Designing a minibinder against rat glutathione S-transferase alpha-1

Target sequence: MSGKPVLHYFNARGRMECIRWLLAAAGVEFDEKFIQSPEDLEKLKKDGNLMFDQVPMVEIDGMKLAQTRAILNYIATKYDLYGKDMKERALIDMYTEGILDLTEMIMQLVICPPDQKEAKTALAKDRTKNRYLPAFEKVLKSHGQDYLVGNRLTRVDIHLLELLLYVEEFDASLLTSFPLLKAFKSRISSLPNVKKFLQPGSQRKLPVDAKQIEEARKIFKF

Starting binder, 64 residues: SARELVYFLAYFMAEFGLDDLFDDLIELFSLIDSGGSDEDFEEVIREMLDRMREYIEERERRLE

Computed backbone of the complex, before any changes:
Amino acid sequence: MSGKPVLHYFNARGRMECIRWLLAAAGVEFDEKFIQSPEDLEKLKKDGNLMFDQVPMVEIDGMKLAQTRAILNYIATKYDLYGKDMKERALIDMYTEGILDLTEMIMQLVICPPDQKEAKTALAKDRTKNRYLPAFEKVLKSHGQDYLVGNRLTRVDIHLLELLLYVEEFDASLLTSFPLLKAFKSRISSLPNVKKFLQPGSQRKLPVDAKQIEEARKIFKF
Amino acid sequence: SARELVYFLAYFMAEFGLDDLFDDLIELFSLIDSGGSDEDFEEVIREMLDRMREYIEERERRLE
């Protein structure tokens, strides 16, 4: 087996965190090389390690893969987390796109201009409560199984768990009306590899604290 | 210092998935290293913030 995957990103969640989640859930140990200065990023670009001059980049199986979705697809395929056939893969892809759309909507609120923050927060809460969470609750209700697709763990169960954690961070009351999603969250969190990743001191990144957010707002006036 | 502020911006943008703007950050770091004035530095930061706002607006249109 080749060496461990090496993740190239900032010491931050962002677009790498879902890759960290998926590797961890698959039981795959990985190393990280953090961009800690402008020089680190410039060197990474100049060495030709970044196909599109962007991170995330993952060194895996002799490749230097860029683009979060491509990286996720490769890992999910390699570790048999991407469905058993094309129908299951289509469901996984459809659910993943919805999960990523809502995640992005929630994460962007922190940097939203002040004059737009109230309206965009209300929109994000509405989409969470009235569009996305009901859709996934309905999926779980429709088959009564422990996982979203194929009655076994796939990548999209991990993506949904991550989203549910972001939803709790955003507004925990939004989960109140979704008992199947709450049970799902607990069930996936209890899987050995996931439970380990949730422990303090793991490679899971913590949210930027409120003090840092407020300092950024004062400095950059957003 | 200006370098510290730019790095903090880069770290902050990475946290919230705004990595697509990192080419602009590289150009900003190059300007700082070439000895640009405080006024030059403030102008580039303002341009970065404007692009962040445009990026957010574009993504929201796609999600509507």

The site on this transferase combines hydrophobic side chains (F10, V110, I111, V208, I219, F220) with charged ones (R13, R15, E39, E104, K120) and exposed loop backbone. The binder has three helices and starts without a reliable placement on the target. All structures and outcomes here are computed predictions, untested by experiment.

Each mutant is made from, and compared with, the best design so far, called the reference. Replacements are always in the binder, and target residues are labelled as such.

1. Y11F+E64A changes helix 1 and the last residue, neither with assignable contacts in the starting design. With both in place, the binder appears to match the reference in predicted affinity, so neither is kept. It does settle into a pose, with F11 against target A12 and V208 and the A64 backbone hydrogen-bonded to target R127.

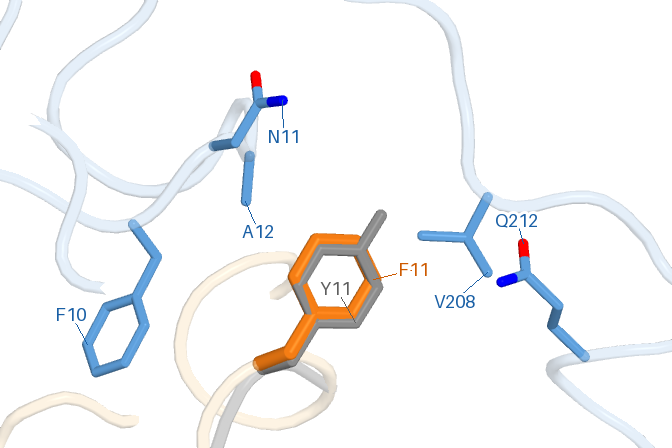
Y11F near target A12, V208 and Q212, with the old side chain gray, the new one orange and target residues blue. Here and below, any dashes link polar atoms that lie close in one sampled model; the text goes by what most predictions agree on, which may be fewer bonds.

2. L9Y+A14L enlarges two helix 1 residues whose partners are likewise undefined. Once the pair is introduced, the design becomes a weaker predicted binder and is dropped. No dependable pose emerges, so contacts cannot explain the loss.

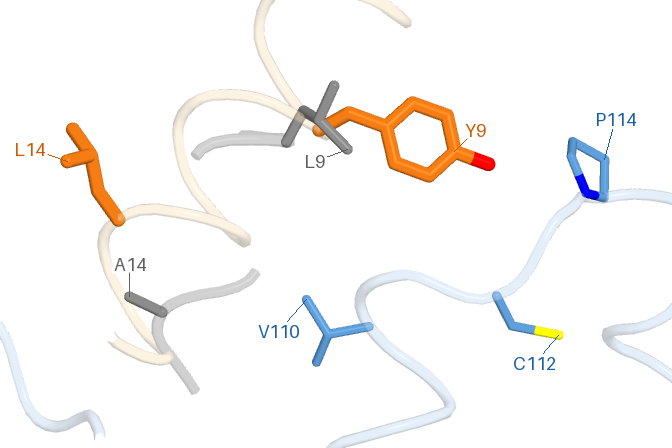
L9Y+A14L near target V110, C112 and P114, with the old binder overlaid on the new pose.

3. I26Y+F29I moves an aromatic ring along helix 2, again without known contacts to start from. Under these replacements, computed affinity holds steady. The binder's placement remains uncertain, and the starting design stays the reference.

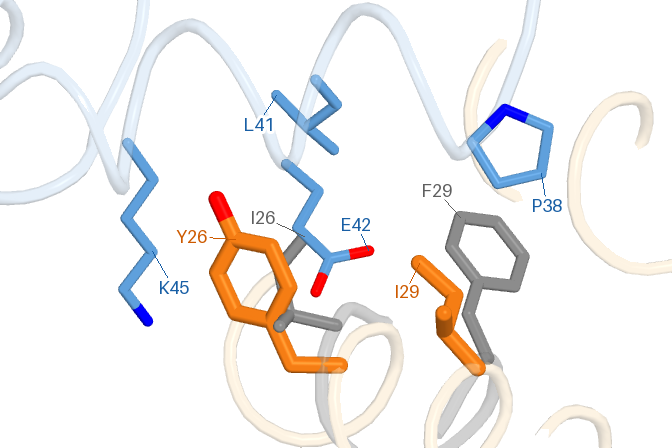
I26Y+F29I with target P38, L41, E42 and K45.

4. Y11W+L63F puts larger aromatics in helices 1 and 3, where the old residues have no defined partners. This mutant is predicted to be a stronger binder and becomes the reference. W11 lies against target V208 and Q212 and hydrogen-bonds to the backbone of target N11. F63 meets target D101 and M105, while its backbone bonds to target R127 and R131. Tryptophan's broad ring and NH donor plausibly help seat the binder, but either replacement could be responsible.

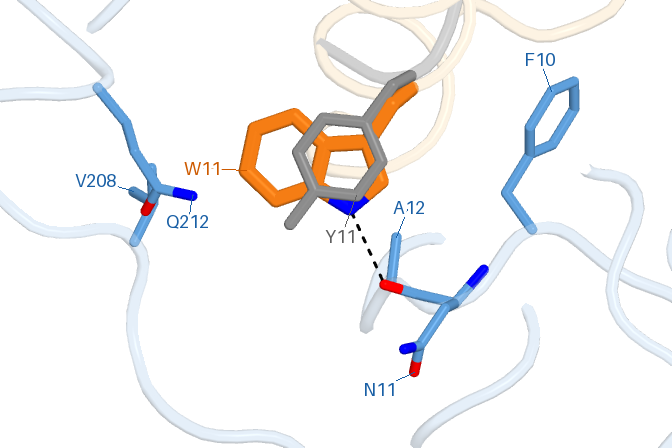
Y11W with target N11, V208 and Q212.

5. W11H+F12L shrinks that tryptophan and its neighbour F12, which nestles among target V110, I111, A216, F220 and F222. With both in place, the binder is expected to underperform the reference, and the pair is discarded. The pose becomes unreliable, probably because smaller side chains cover this hydrophobic surface less well.

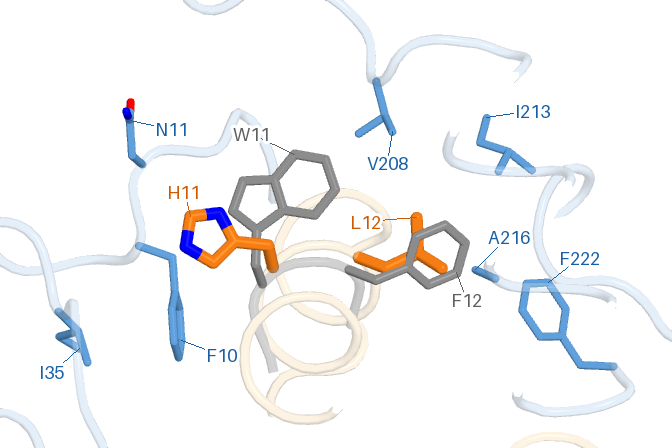
W11H+F12L with target N11, V208, A216 and F222.

6. G17N+D33L replaces a loop glycine whose backbone bonds to target R15 and a helix 2 aspartate with no lasting contact. The modelled binder becomes neither tighter nor weaker, so the reference stands. N17 touches target G14 and hydrogen-bonds to target E104 and the backbone of target R15, while L33 reaches target E39. Contacts lost at W11 and E15 may offset these gains.

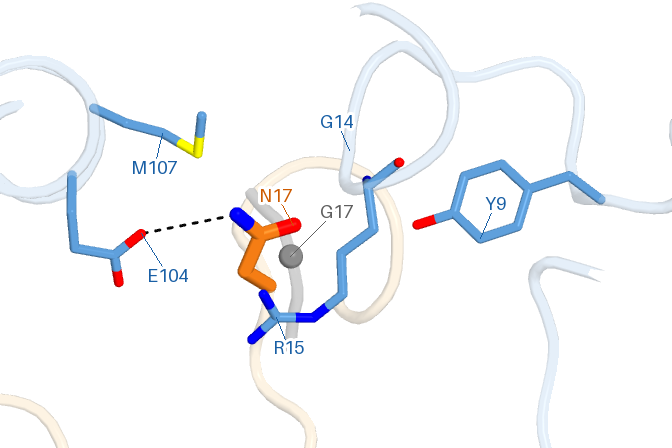
G17N with target G14, R15 and E104.

7. R59M removes a helix 3 salt bridge to target E104. Predicted affinity holds steady, and the replacement is not kept. Methionine still rests against that glutamate, suggesting that the charge here is dispensable.

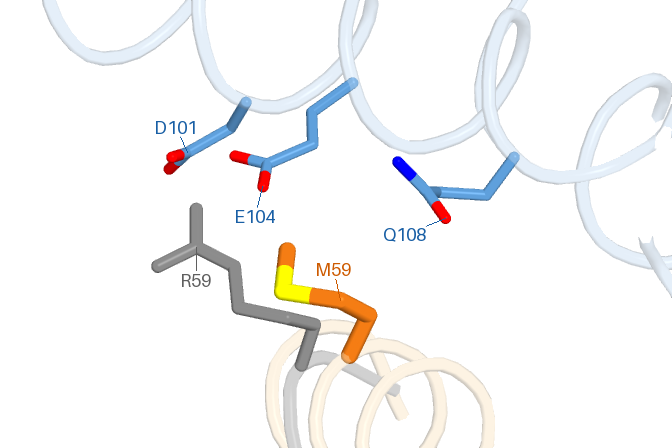
R59M with target D101, E104 and Q108.

8. R3N+E15L removes two charges from helix 1. R3 pairs with target E39, while E15 forms a salt bridge with target R13, touches target V208 and bonds to the target backbone at R13 and G14. The mutant is a far weaker binder in the prediction and is rejected. It has no trustworthy pose. A likely cause is that leucine can supply neither the charge nor the side-chain hydrogen bond of E15.

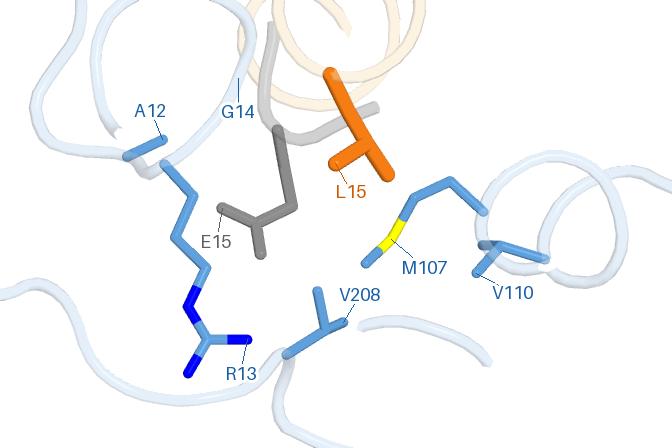
E15L with target R13, G14 and V208.

9. M13W+L49V alters M13, which has no regular target partner, and helix 3 residue L49, which touches target F220. With these in place, the binder appears to fall below the reference in computed affinity and is set aside. Its placement is no longer clear. Tryptophan might crowd the binder's own helices, or valine might fall short of target F220.

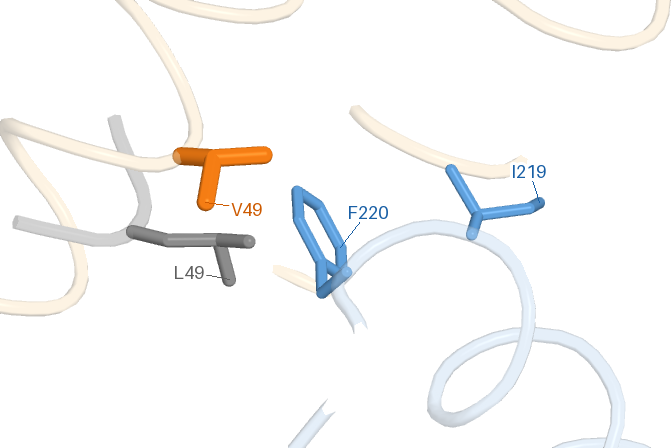
L49V with target I219 and F220.

10. Y7R replaces a helix 1 tyrosine that contacts target Q36 and bonds to the backbone of target I35. Once it is introduced, predicted binding is neither tighter nor weaker, so Y7 stays. Arginine lies against target S37 instead, which suggests the original hydrogen bond is not essential.

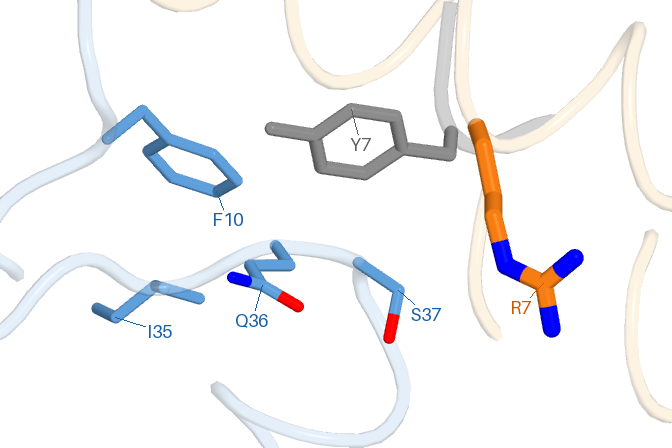
Y7R with target I35, Q36 and S37.

11. A14M+E64Y enlarges A14, which sits against target Y9 and F10, and changes E64, which only grazes target R127 and R131. Under this pair, modelled affinity is about level, and neither is retained. M14 keeps the same partners and the backbone hydrogen bond to target Y9, while Y64 finds target L123. The extra length at position 14 seems to add little.

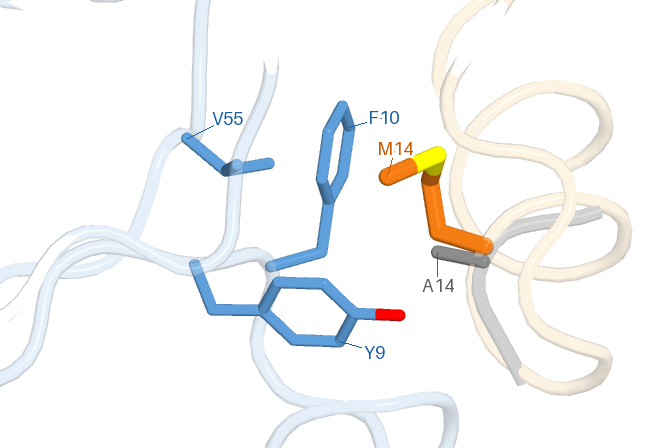
A14M with target Y9, F10 and V55.

12. A10Y puts a ring on a helix 1 position that touches target F10. The mutant is predicted to be an equally effective binder and is not adopted. Tyrosine also reaches target L41, but helix 3 loses contacts at L49, Y55 and R59, possibly cancelling the benefit.

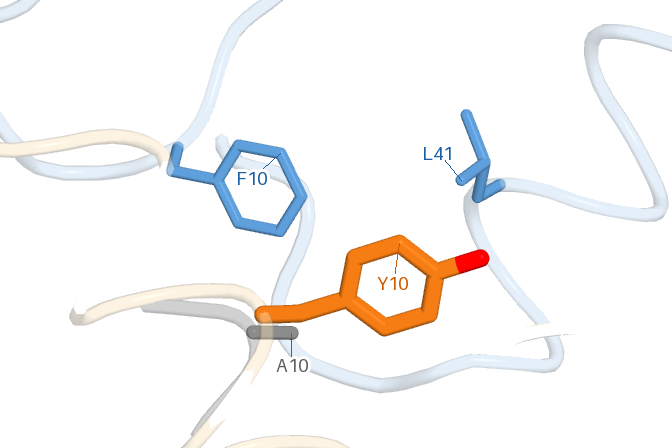
A10Y with target F10 and L41.

13. L49I changes the branching of the side chain beside target F220. With it in place, the binder is expected to match the reference, which is unchanged. Isoleucine keeps that contact as the pose shifts, so a hydrophobe of the same size apparently serves as well.

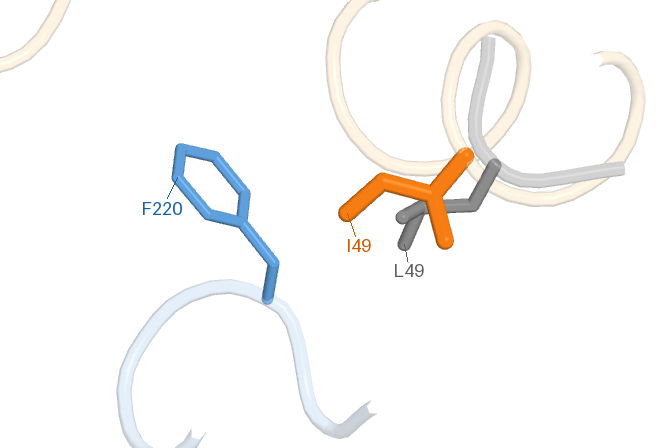
L49I with target F220.

14. A10G+E15R removes the methyl group touching target F10 and reverses the charge paired with target R13. Once both are introduced, the design becomes a far weaker predicted binder and is dropped. It cannot be placed reliably. Repulsion from target R13 is plausible and, like mutant 8, points to a need for E15, although glycine may also destabilize helix 1.

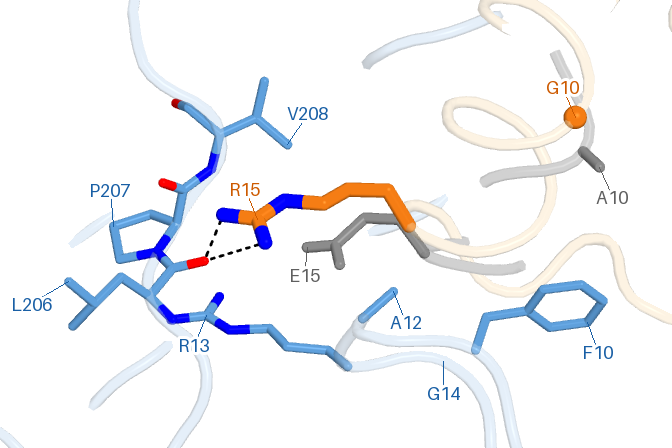
A10G+E15R with target F10, R13, G14 and V208.

15. S30A+R59M changes a helix 2 serine without a consistent partner and the arginine bridging to target E104. Computed affinity holds steady, and neither is carried forward. A30 stays out of the interface, while M59 lies against target E104 and M105, again seemingly an adequate substitute for the salt bridge.

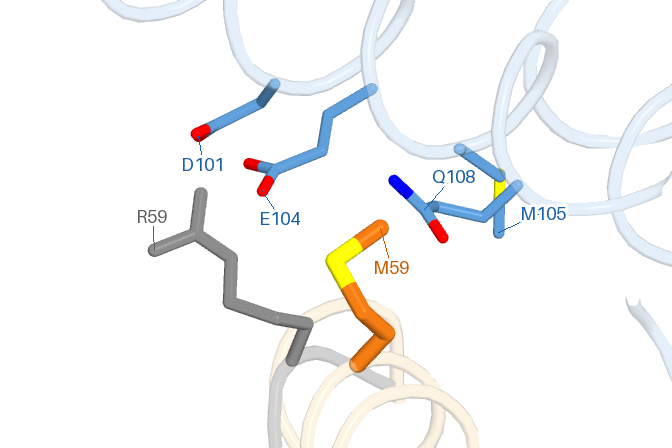
R59M with target E104, M105 and Q108.

16. R3N+R59H replaces the arginines paired with target E39 and E104. The mutant is modelled as an equally effective binder, so the reference stands. N3 makes no persistent contact, and H59 hydrogen-bonds to target E104. Tolerance of R3N here suggests that E15L drives the large loss in mutant 8.

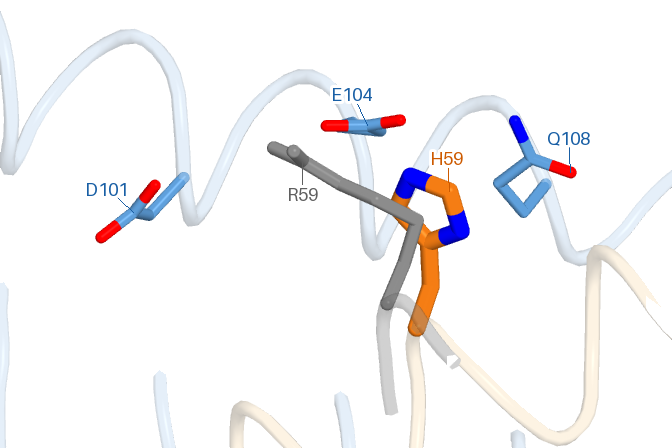
R59H with target D101, E104 and Q108.

17. F22W+D33L changes helix 2, where F22 touches target F10 and V55 and D33 has no stable partner. With both in place, the binder is predicted to outbind the reference and replaces it. W22 keeps the old contacts, adds target L41, D53 and Q54, and hydrogen-bonds to the backbone of target D53. L33 covers target P38, E39 and E42. Since D33L is also in the neutral mutant 6, the larger ring and its NH are the likelier cause, though neither replacement is tested alone.

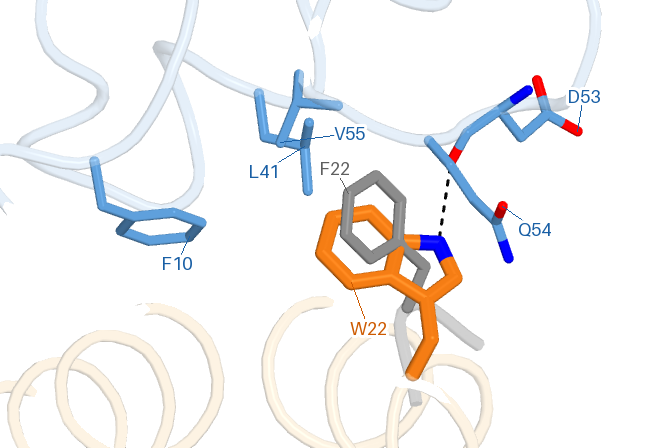
F22W near target F10, L41, D53, Q54 and V55, with the old binder overlaid on the new pose.

18. G17N, now alone, replaces the loop glycine whose backbone bonds to target R15. Predicted affinity goes up, and this mutant becomes the reference. Asparagine fits against target G14 and R15 and bonds to the latter's backbone, while W11 gains target A12. A small amide seems suited to this exposed loop. The E15 contacts lost in mutant 6 survive here, which may explain why the benefit depends on the surrounding sequence.

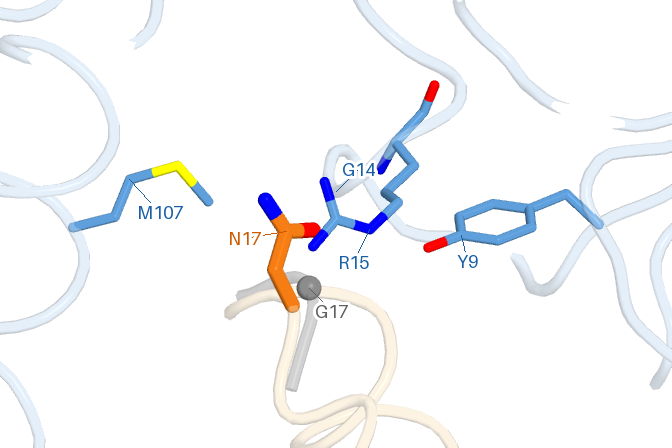
G17N with target Y9, G14, R15 and M107.

19. E47R+E60D reverses a helix 3 charge with no sustained target contact and shortens the glutamate paired with target K120. Under this pair, computed affinity goes down, and both are rejected. D60 keeps the salt bridge and R47 remains unengaged, so the local contacts do not explain the decline.

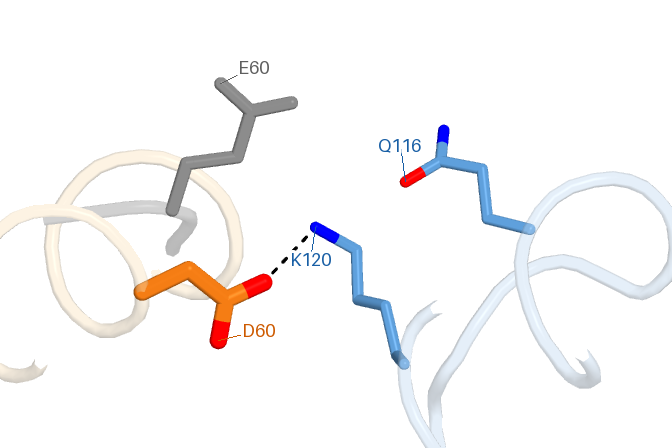
E60D with target Q116 and K120.

The best design overall is mutant 18, carrying Y11W+G17N+F22W+D33L+L63F. It is predicted to bind far better than the start, with moderate confidence in the modelled interface.

Final sequence: SARELVYFLAWFMAEFNLDDLWDDLIELFSLILSGGSDEDFEEVIREMLDRMREYIEERERRFE

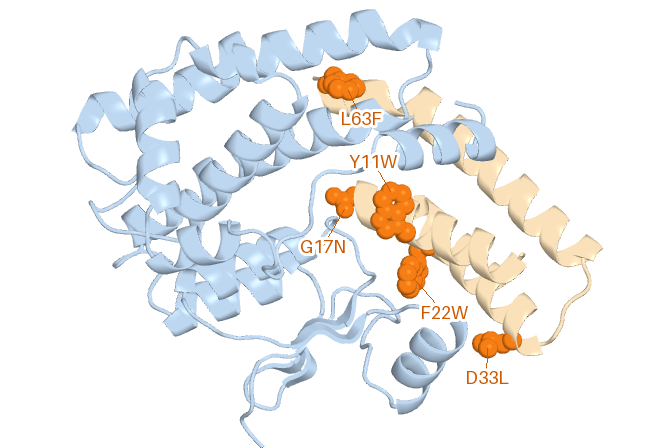
The final complex, with the target pale blue, the binder pale orange and side chains that differ from the start as orange spheres.

For this target, the predictions favor large aromatics on helix 1: W11 against target A12, V208 and Q212, and F12 among target I111, A216, F220 and F222. Beside them they favor glutamate at 15 to pair with target R13, and asparagine at 17 to meet the backbone of target R15, at least when W22 is present. On helix 2, W22 spans target F10 and the stretch from D53 to V55, accompanied by L33 near target P38. Helix 3 contributes leucine or isoleucine at 49 against target F220, and F63 against target M105. The individual contributions of L33 and F63 are unresolved.

The predictions argue most strongly against a hydrophobic or positive residue at 15, and also against shrinking 11 and 12 together, M13W+L49V and E47R+E60D, though all this evidence comes from paired replacements. Positions 3, 7 and 59 tolerate the alternatives tried, and extra bulk at 10 or 14 brings no predicted gain.